Substitutions in an antibody Fv directed at a bacterial DUF2835 protein

The target was a bacterial protein of the DUF2835 family, possibly a single domain of it.

Target sequence: MFVRLAISQEELLRLYRGSARTVSALAEDGRRIRFPADALRRLVTDKGVYGQFVIEFDDQHKLVSIQPSSKG

Starting Fv: VH: EVQLQQSGPELVKPGASVKMSCKASGYTFTDYFMHWVKQKPGQGLEWIGFILTDGGITKYNEKFKGKATLTSDKSSSTAYMELSSLTSKDSAVYYCARGINKDTGLGYWGQGTTLTVSS VL: DVLMTQTPLSLPVSLGDQASISCRSSQSLVHSNGNTLLEWYLQKPGQSPKLLIYKASNRASGVPDRFSGSGSGTDFTLKISRVEAEDLGVYYCFQNLKTPYTFGGGTKLEIK

Here is the predicted structure of the unmutated complex.
Amino acid sequence: MFVRLAISQEELLRLYRGSARTVSALAEDGRRIRFPADALRRLVTDKGVYGQFVIEFDDQHKLVSIQPSSKG
Amino acid sequence: EVQLQQSGPELVKPGASVKMSCKASGYTFTDYFMHWVKQKPGQGLEWIGFILTDGGITKYNEKFKGKATLTSDKSSSTAYMELSSLTSKDSAVYYCARGINKDTGLGYWGQGTTLTVSS
Amino acid sequence: DVLMTQTPLSLPVSLGDQASISCRSSQSLVHSNGNTLLEWYLQKPGQSPKLLIYKASNRASGVPDRFSGSGSGTDFTLKISRVEAEDLGVYYCFQNLKTPYTFGGGTKLEIK
Repeated sequence: MFVRLAISQEELLRLYRGSARTVSALAEDGRRIRFPADALRRLVTDKGVYGQFVIEFDDQHKLVSIQPSSKG
Repeated sequence: EVQLQQSGPELVKPGASVKMSCKASGYTFTDYFMHWVKQKPGQGLEWIGFILTDGGITKYNEKFKGKATLTSDKSSSTAYMELSSLTSKDSAVYYCARGINKDTGLGYWGQGTTLTVSS
Repeated sequence: DVLMTQTPLSLPVSLGDQASISCRSSQSLVHSNGNTLLEWYLQKPGQSPKLLIYKASNRASGVPDRFSGSGSGTDFTLKISRVEAEDLGVYYCFQNLKTPYTFGGGTKLEIK
């Protein structure tokens, strides 16, 4: 599924510093999804995390992968 | 007052490693990324990478991958850069720098650490 | 990588002159959040770089208003309305939109 992320530097710091270990986002199909903040580690910049991503979940709703979208 | 105090000059032989420090004061160390920048004598500036000072997330310029290792110690408010397998091409001044608040500008710079690799 | 090209490489001036330095990027520096991530730095002899301009046109705290940045997309200009002795040194543009972040090659502002 496709998701557009717009996580600012300030939100990113709060995410990794503290109790907010889960990212909640609105997928482009309208579903709200949740996934571990650790999944973003390779995608992090000092601007935060911005852009369109392809996210895969297994049939137990566990994250399989998150990658930048080449379309977006 | 925000200050970035870097460790003193280093004179080392080729093949060695060196670990330099950048001690932050005047702000909450874990609120900001720390960047590192190289400048060869009489030459321009080159971005090495950054570290998220809480959690240790790093990103490197590919040119420095395998050469530079960025770490931090939040208990001492200190960022570190280790350079390995040194050659004369590593002789330079190395800066740490912090962004201004919510903007991306590198508004605060350390005084630089001079590394000399002599054969 | 984003290539940053500065011109001129050397800019000899007399004190009181107007100075203009150009920076061109190989791709747009506009972030999806609307900001243009182009910065200007001055490095005086023996000193660390000092931030002058961020987001293409915003002066950093304590920077005199004789410094102005302009441009968008890929073409940027730093202007100094009346050069003072403290302005002498090397000017760098810098993009921090895409890693690896890259500096221009520098423009040395020096006395004629």

The site combined helical residues (Gln9, Leu12, Leu13, Tyr16, Arg17 and Arg41 to Leu43) with loop residues (Val44 to Lys47, Tyr50 and Gly51). Antibody numbering here is sequential along each chain. All structures and binding outcomes came from prediction, and none was measured. Each step was built on, and compared with, the best design so far, called the working design.

Step 1. Heavy-chain F33Y was paired with light-chain H31M. Phe33 had rested against target Gln9, Val44, Thr45 and Asp46, and His31 against target Tyr50. The variant showed far poorer predicted binding and was dropped. Its placement on the target was too uncertain to explain the loss.

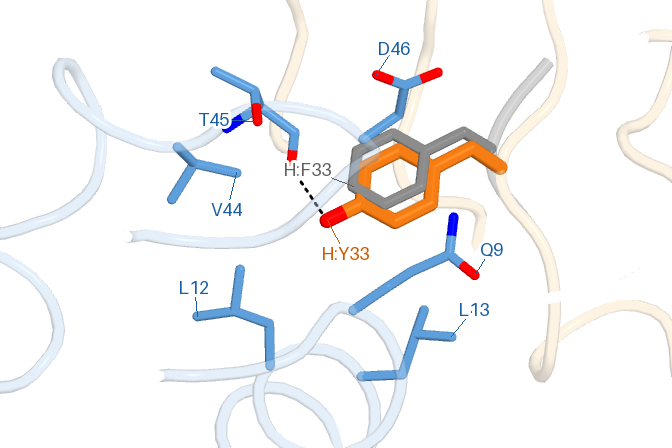
Heavy-chain F33Y near target Gln9 and Val44 to Asp46, with the old side chain gray, the new one orange and target residues blue. Dashes in these pictures mark polar contacts in a single prediction; the description keeps to bonds found in a majority of the models.

Step 2. Heavy-chain L52M came with light-chain N96D. Leu52 had contacted target Leu13, while Asn96 lay against target Lys47 with a backbone hydrogen bond. The predicted interaction gained strength, and both substitutions entered the working design. Met52 reached target Tyr16 as well as Leu13, and Asp96 formed a salt bridge with Lys47, although light-chain Tyr101 lost its hydrogen bond to that lysine. The longer hydrophobic side chain, the charge pairing or both could have helped.

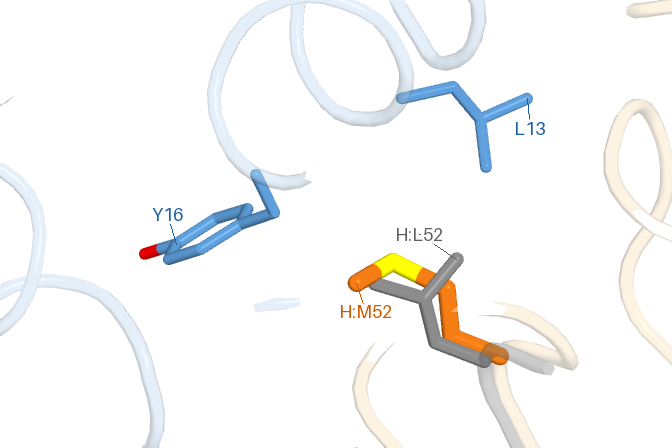
Heavy-chain L52M beside target Leu13 and Tyr16.

Step 3. Heavy-chain G55N and T104S were combined with light-chain L37D. Gly55 had grazed target Arg41 and Thr104 had grazed target Lys47, against which Leu37 packed. Carrying these substitutions, the modelled complex appeared far less stable, and they were set aside. No reliable arrangement emerged to show which was responsible.

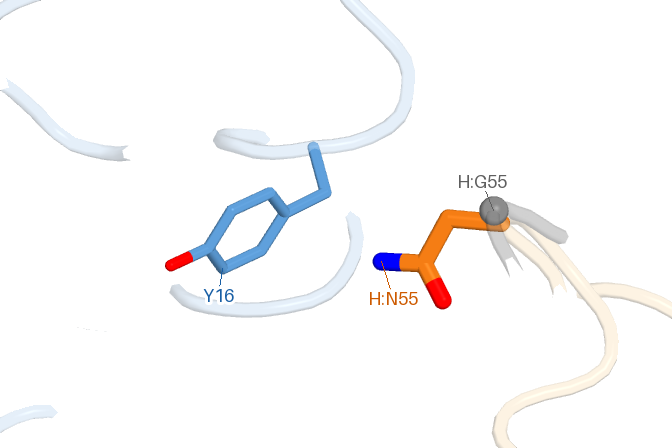
Heavy-chain G55N near target Tyr16, with the variant laid onto the earlier design's pose.

Step 4. Heavy-chain G55N and light-chain L37D were tried as a pair, again replacing the residues beside target Arg41 and Lys47. With both present, the binder's hold was predicted to loosen greatly, and the working design stood. The binding geometry was again uncertain, but T104S was evidently not needed for such a loss.

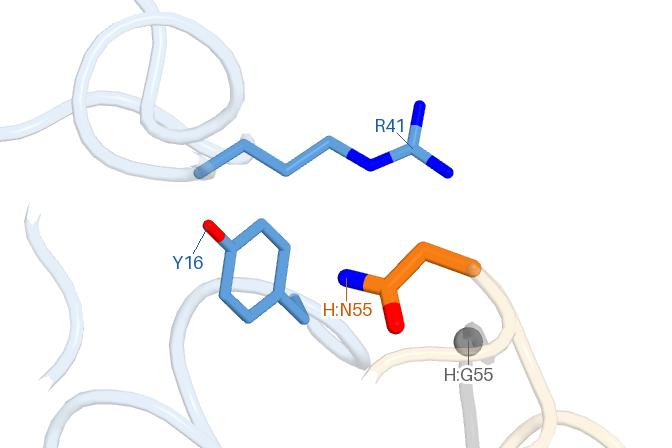
Heavy-chain G55N with target Tyr16 and Arg41.

Step 5. The heavy chain received D31N, F50L and I57G. Asp31 had formed a salt bridge with target Arg17, Phe50 had covered target Thr45 and Asp46, and Ile57 had lain against target Tyr16, Arg41 and Val44. This variant showed much poorer predicted binding and was discarded. It had no dependable pose, though removing a charge and shrinking two hydrophobic side chains together was plausibly costly.

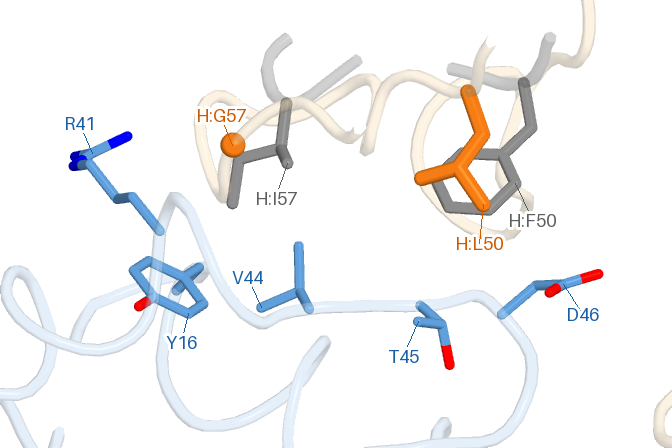
Heavy-chain F50L and I57G with target Tyr16, Arg41 and Val44 to Asp46.

Step 6. Light-chain S32A accompanied light-chain L37D. Ser32 had only brushed target Tyr50, whereas Leu37 packed against target Lys47. The computed interaction lost much of its strength, and neither was kept. No trustworthy structure resulted, but L37D was now common to three large losses, which suggested that the leucine mattered.

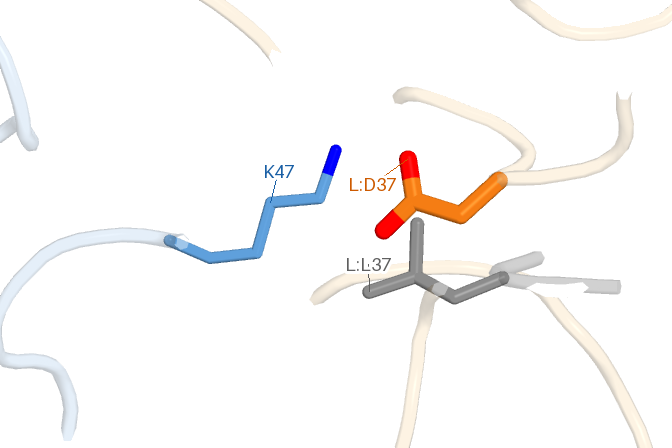
Light-chain L37D beside target Lys47.

Step 7. Heavy-chain F33Y was combined with light-chain S32T. Phe33 had spanned target Gln9 and Val44 to Asp46, and Ser32 had skimmed target Tyr50. The modelled complex appeared less stable, so the working design remained. Tyr33 touched target Gln9, Leu13 and Asp46 but left Val44 and Thr45, while Thr32 still only skimmed Tyr50. The added hydroxyl may have shifted the ring away from the loop.

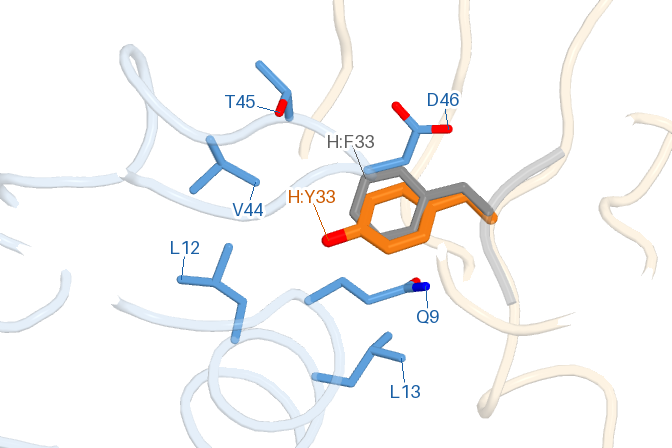
Heavy-chain F33Y among target Gln9, Leu13 and Val44 to Asp46.

Step 8. The heavy chain took I57R and T104V. Ile57 had contacted target Tyr16, Arg41 and Val44, and Thr104 had lightly touched target Lys47. With this pair, the hold was expected to loosen, and neither was retained. Arg57 kept the same neighbours and added a salt bridge to target Asp38, while Val104 remained marginal. These contacts did not explain the loss.

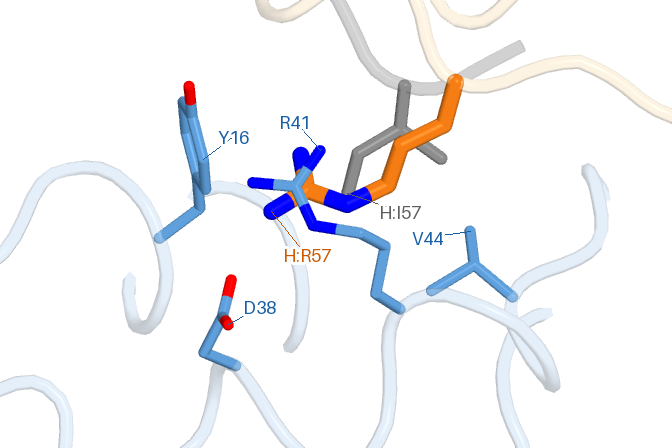
Heavy-chain I57R with target Tyr16, Asp38, Arg41 and Val44.

Step 9. Heavy-chain D31E and light-chain D96E lengthened the aspartates that paired with target Arg17 and Lys47, respectively. The variant showed poorer predicted binding and was dropped. Glu96 kept its salt bridge, lying near the like-charged target Asp46, and heavy-chain Lys59 gained a hydrogen bond to the target Val44 backbone. However, Glu31 no longer paired with Arg17, and heavy-chain Thr30 lost its backbone hydrogen bond to it. Keeping the charge was apparently not enough when the reach changed.

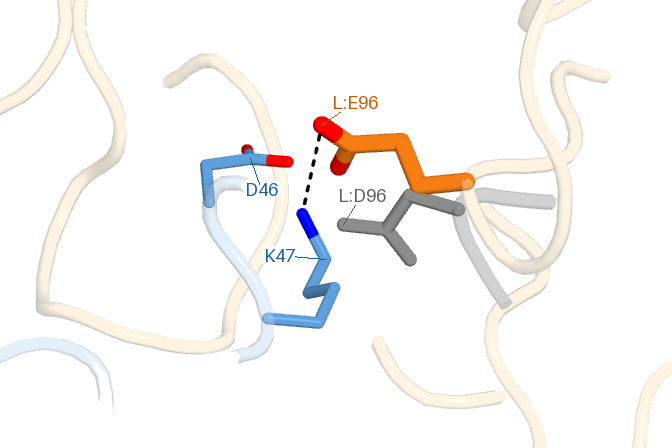
Light-chain D96E beside target Asp46 and Lys47.

Step 10. The light chain received S32A, L97V and K98Q. Ser32 had been at the fringe of target Tyr50, and Leu97 and Lys98 had made no consistent target contact. The predicted interaction gained strength, and all three joined the working design. Ala32 now packed against Tyr50, as did light-chain Asn33, and light-chain His31 added contact with target Lys47. A small nonpolar residue may have let this loop settle closer, though Val97 and Gln98, still away from the target, could have helped indirectly.

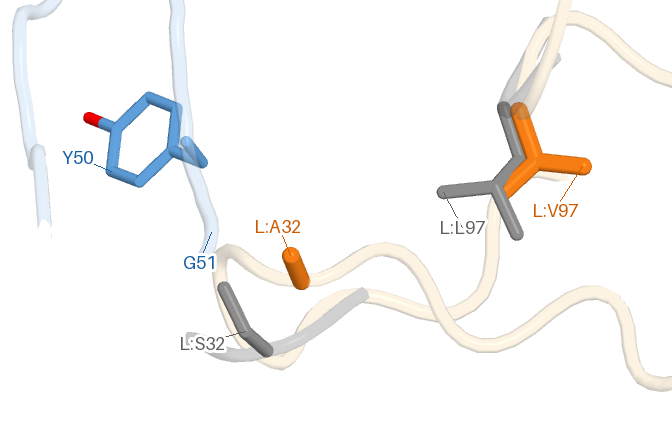
Light-chain S32A and L97V with target Tyr50 and Gly51.

Step 11. Heavy-chain I57L was paired with light-chain H31E. Ile57 had rested on target Tyr16, Arg41 and Val44, and His31 on target Lys47 and Tyr50. Carrying both, the modelled complex appeared far less stable, and the variant was set aside. Leu57 preserved its neighbours, but Glu31 made no lasting contact. Light-chain Asn33 also left Tyr50, and heavy-chain Thr30 lost a hydrogen bond to target Arg17. Loss of the histidine ring's packing was a likely contributor.

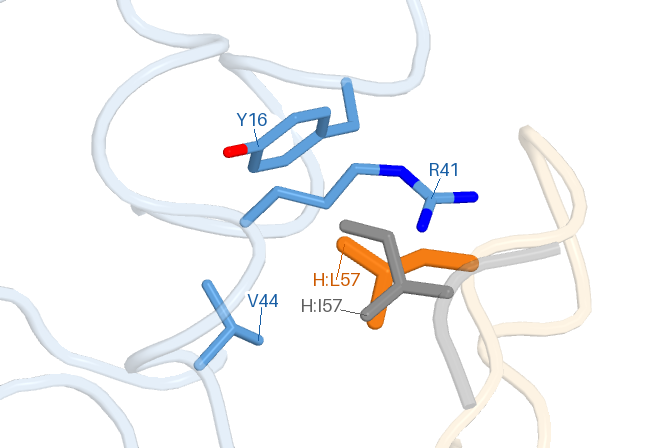
Heavy-chain I57L with target Tyr16, Arg41 and Val44.

Step 12. Heavy-chain H35R came with light-chain A32M. His35 had hydrogen-bonded to target Asp46, and Ala32 had sat against target Tyr50. With these present, the hold was predicted to loosen, and neither was adopted. Met32 still touched Tyr50. Arg35 formed a salt bridge with Asp46 but brought positive charge close to target Lys47, and heavy-chain Lys59 lost a hydrogen bond to the target Arg42 backbone. Repulsion or added bulk may have outweighed the new pairing.

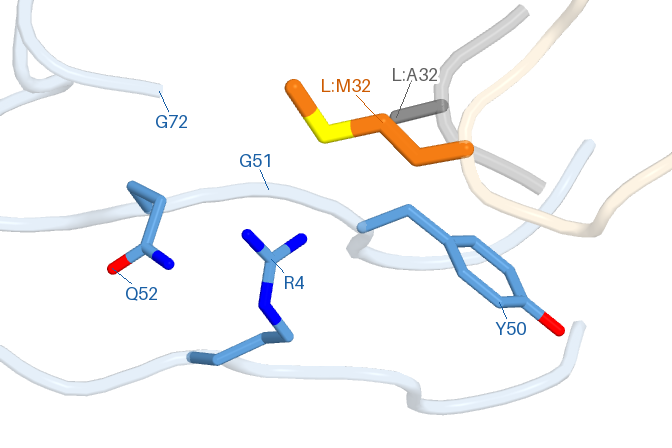
Light-chain A32M near target Tyr50, Gly51 and Gln52.

Step 13. Light-chain H31E and A32S replaced the histidine lying on target Lys47 and Tyr50 and the alanine lying on Tyr50. The variant showed poorer predicted binding and was dropped. Glu31 again found no stable partner, Ser32 merely brushed target Tyr50 and Gly51, and light-chain Asn33 lost Tyr50. Extra heavy-chain packing on target Leu12 and Leu13 apparently did not compensate.

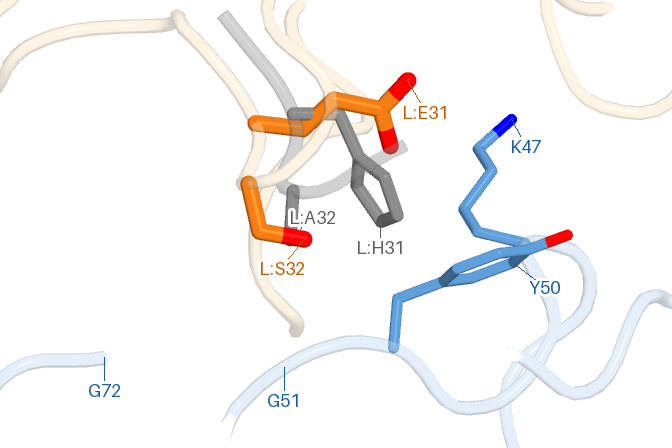
Light-chain A32S and H31E with target Lys47, Tyr50 and Gly51.

Step 14. Heavy-chain D31L was combined with light-chain H31F and N33Y. Asp31 had paired with target Arg17, His31 had touched target Lys47 and Tyr50, and Asn33 had touched Tyr50. The computed interaction lost strength, leaving the working design unchanged. Both new aromatic residues preserved the old contacts, but Leu31 could form no salt bridge, and heavy-chain Thr30 lost its hydrogen bonding to Arg17. Disruption around that arginine was the likeliest cause.

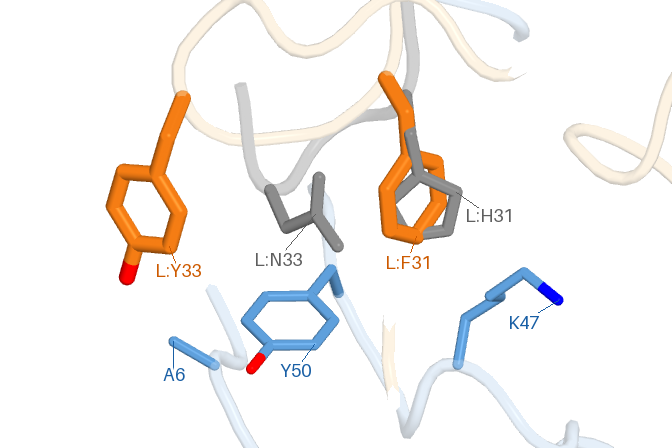
Light-chain H31F and N33Y with target Lys47 and Tyr50.

Step 15. Heavy-chain M52L accompanied light-chain L37D and Q98K. Met52 had lain on target Leu13 and Tyr16 and Leu37 on target Lys47, while Gln98 had no regular contact. The modelled complex appeared far less stable, and none was kept. Asp37 did form a salt bridge with Lys47, and heavy-chain Asp103 gained a backbone hydrogen bond to it, but Leu52 lost touch with the target. Since leucine had packed there in the starting design, the whole binder had probably shifted.

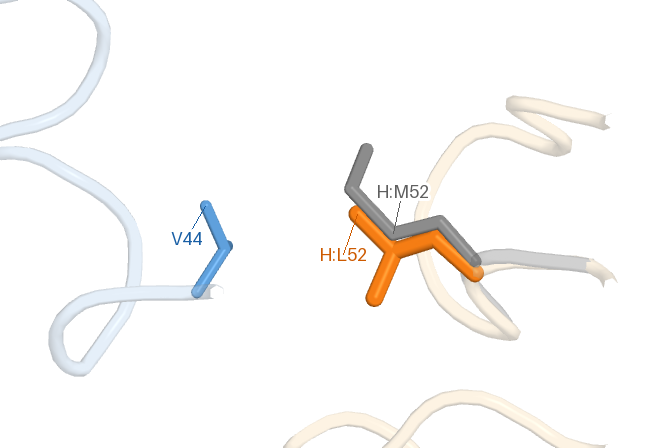
Heavy-chain M52L with target Val44, the old binder laid onto the new pose.

Step 16. Heavy-chain F33Y was tried with light-chain Y101H. Phe33 had contacted target Gln9 and Val44 to Asp46, and Tyr101 had hydrogen-bonded to Asp46. With both present, the hold was expected to loosen, and the pair was discarded. His101 kept that bond, but Tyr33 again gave up Val44 and Thr45. Heavy-chain His35 and Thr30 also lost hydrogen bonds to target Asp46 and Arg17, respectively. The repeated shift suggested that phenylalanine fitted this loop better.

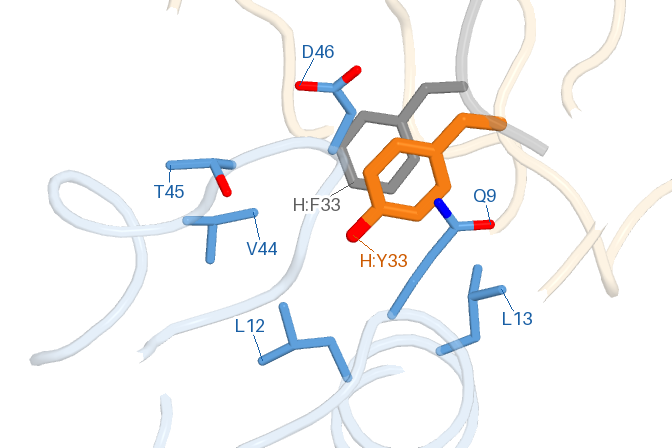
Heavy-chain F33Y among target Gln9, Leu13 and Val44 to Asp46.

Step 17. The light chain took A32S, L37D and D96H. Ala32 had packed on target Tyr50, Leu37 had packed on target Lys47, and Asp96 had formed a salt bridge with that lysine despite lying near target Asp46. The variant showed far poorer predicted binding and was dropped. Its pose could not be trusted, but changing both partners of Lys47 was a plausible cause.

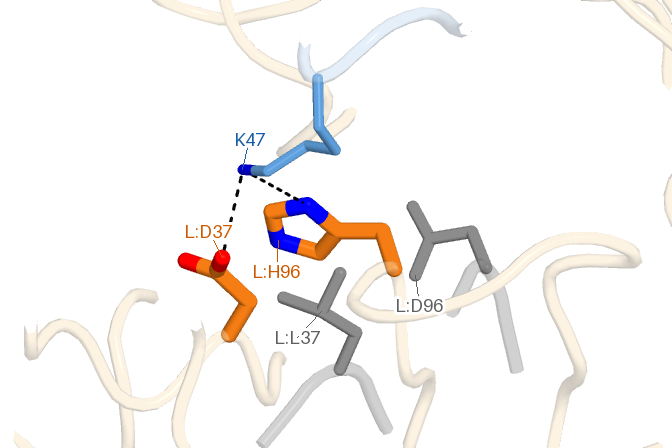
Light-chain D96H and L37D beside target Lys47.

Step 18. Heavy-chain G55N and T104S were introduced together. Gly55 had grazed target Arg41, and Thr104 by now made no persistent contact. The predicted interaction gained strength, and both were carried forward. Asn55 only brushed target Tyr16, and Ser104 only brushed target Lys47. Nearby, however, heavy-chain Met52 gained target Leu12, and heavy-chain Asp54 packed against target Leu13 and Arg17, so the benefit was probably indirect. Although the background had changed, this pointed further to light-chain L37D as the problem in steps 3 and 4.

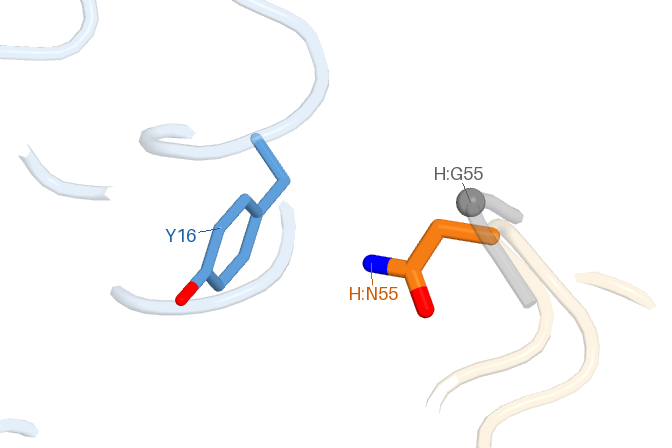
Heavy-chain G55N near target Tyr16.

The design from step 18 was the best overall, with a confidently modelled interface and far better predicted binding than the start. It carried heavy-chain L52M, G55N and T104S and light-chain S32A, N96D, L97V and K98Q.

Final Fv: VH: EVQLQQSGPELVKPGASVKMSCKASGYTFTDYFMHWVKQKPGQGLEWIGFIMTDNGITKYNEKFKGKATLTSDKSSSTAYMELSSLTSKDSAVYYCARGINKDSGLGYWGQGTTLTVSS VL: DVLMTQTPLSLPVSLGDQASISCRSSQSLVHANGNTLLEWYLQKPGQSPKLLIYKASNRASGVPDRFSGSGSGTDFTLKISRVEAEDLGVYYCFQDVQTPYTFGGGTKLEIK

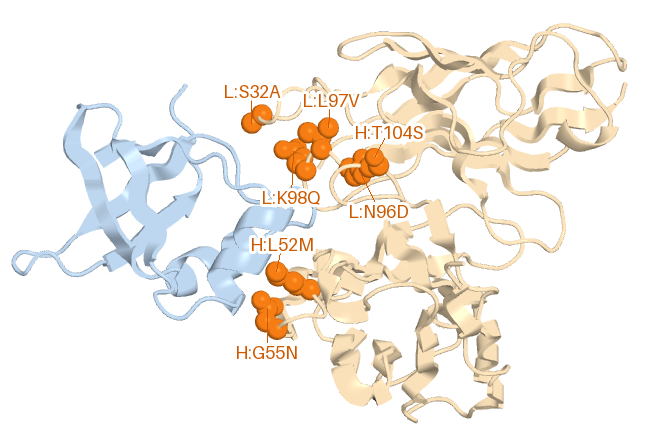
The final complex, with the target pale blue, the binder pale orange and side chains that differ from the start as orange spheres.

What the predictions favored must be read with care, because no substitution was tested alone. On the heavy chain, they favored hydrophobic side chains: Phe33 and Phe50 over the target's Val44 to Asp46 stretch, Met52 against target Leu12 and Leu13, and Ile57 against target Tyr16, Arg41 and Val44. Target Arg17 was best served by short acidic residues, heavy-chain Asp31 and Asp54, with hydrogen bonding from Thr30. Target Asp46 suited the hydrogen-bonding rings of heavy-chain His35 and light-chain Tyr101. On the light chain, Asp96 supplied charge and Leu37 nonpolar packing for target Lys47, while His31, a small Ala32 and Asn33 met target Tyr50.

The predictions argued against acidic residues at light-chain 31 and especially 37, tyrosine at heavy-chain 33, and replacing heavy-chain Asp31. Variants with arginine at heavy-chain 35 or 57 also fared worse despite new salt bridges, so the models favored charge pairing that left the surrounding fit intact.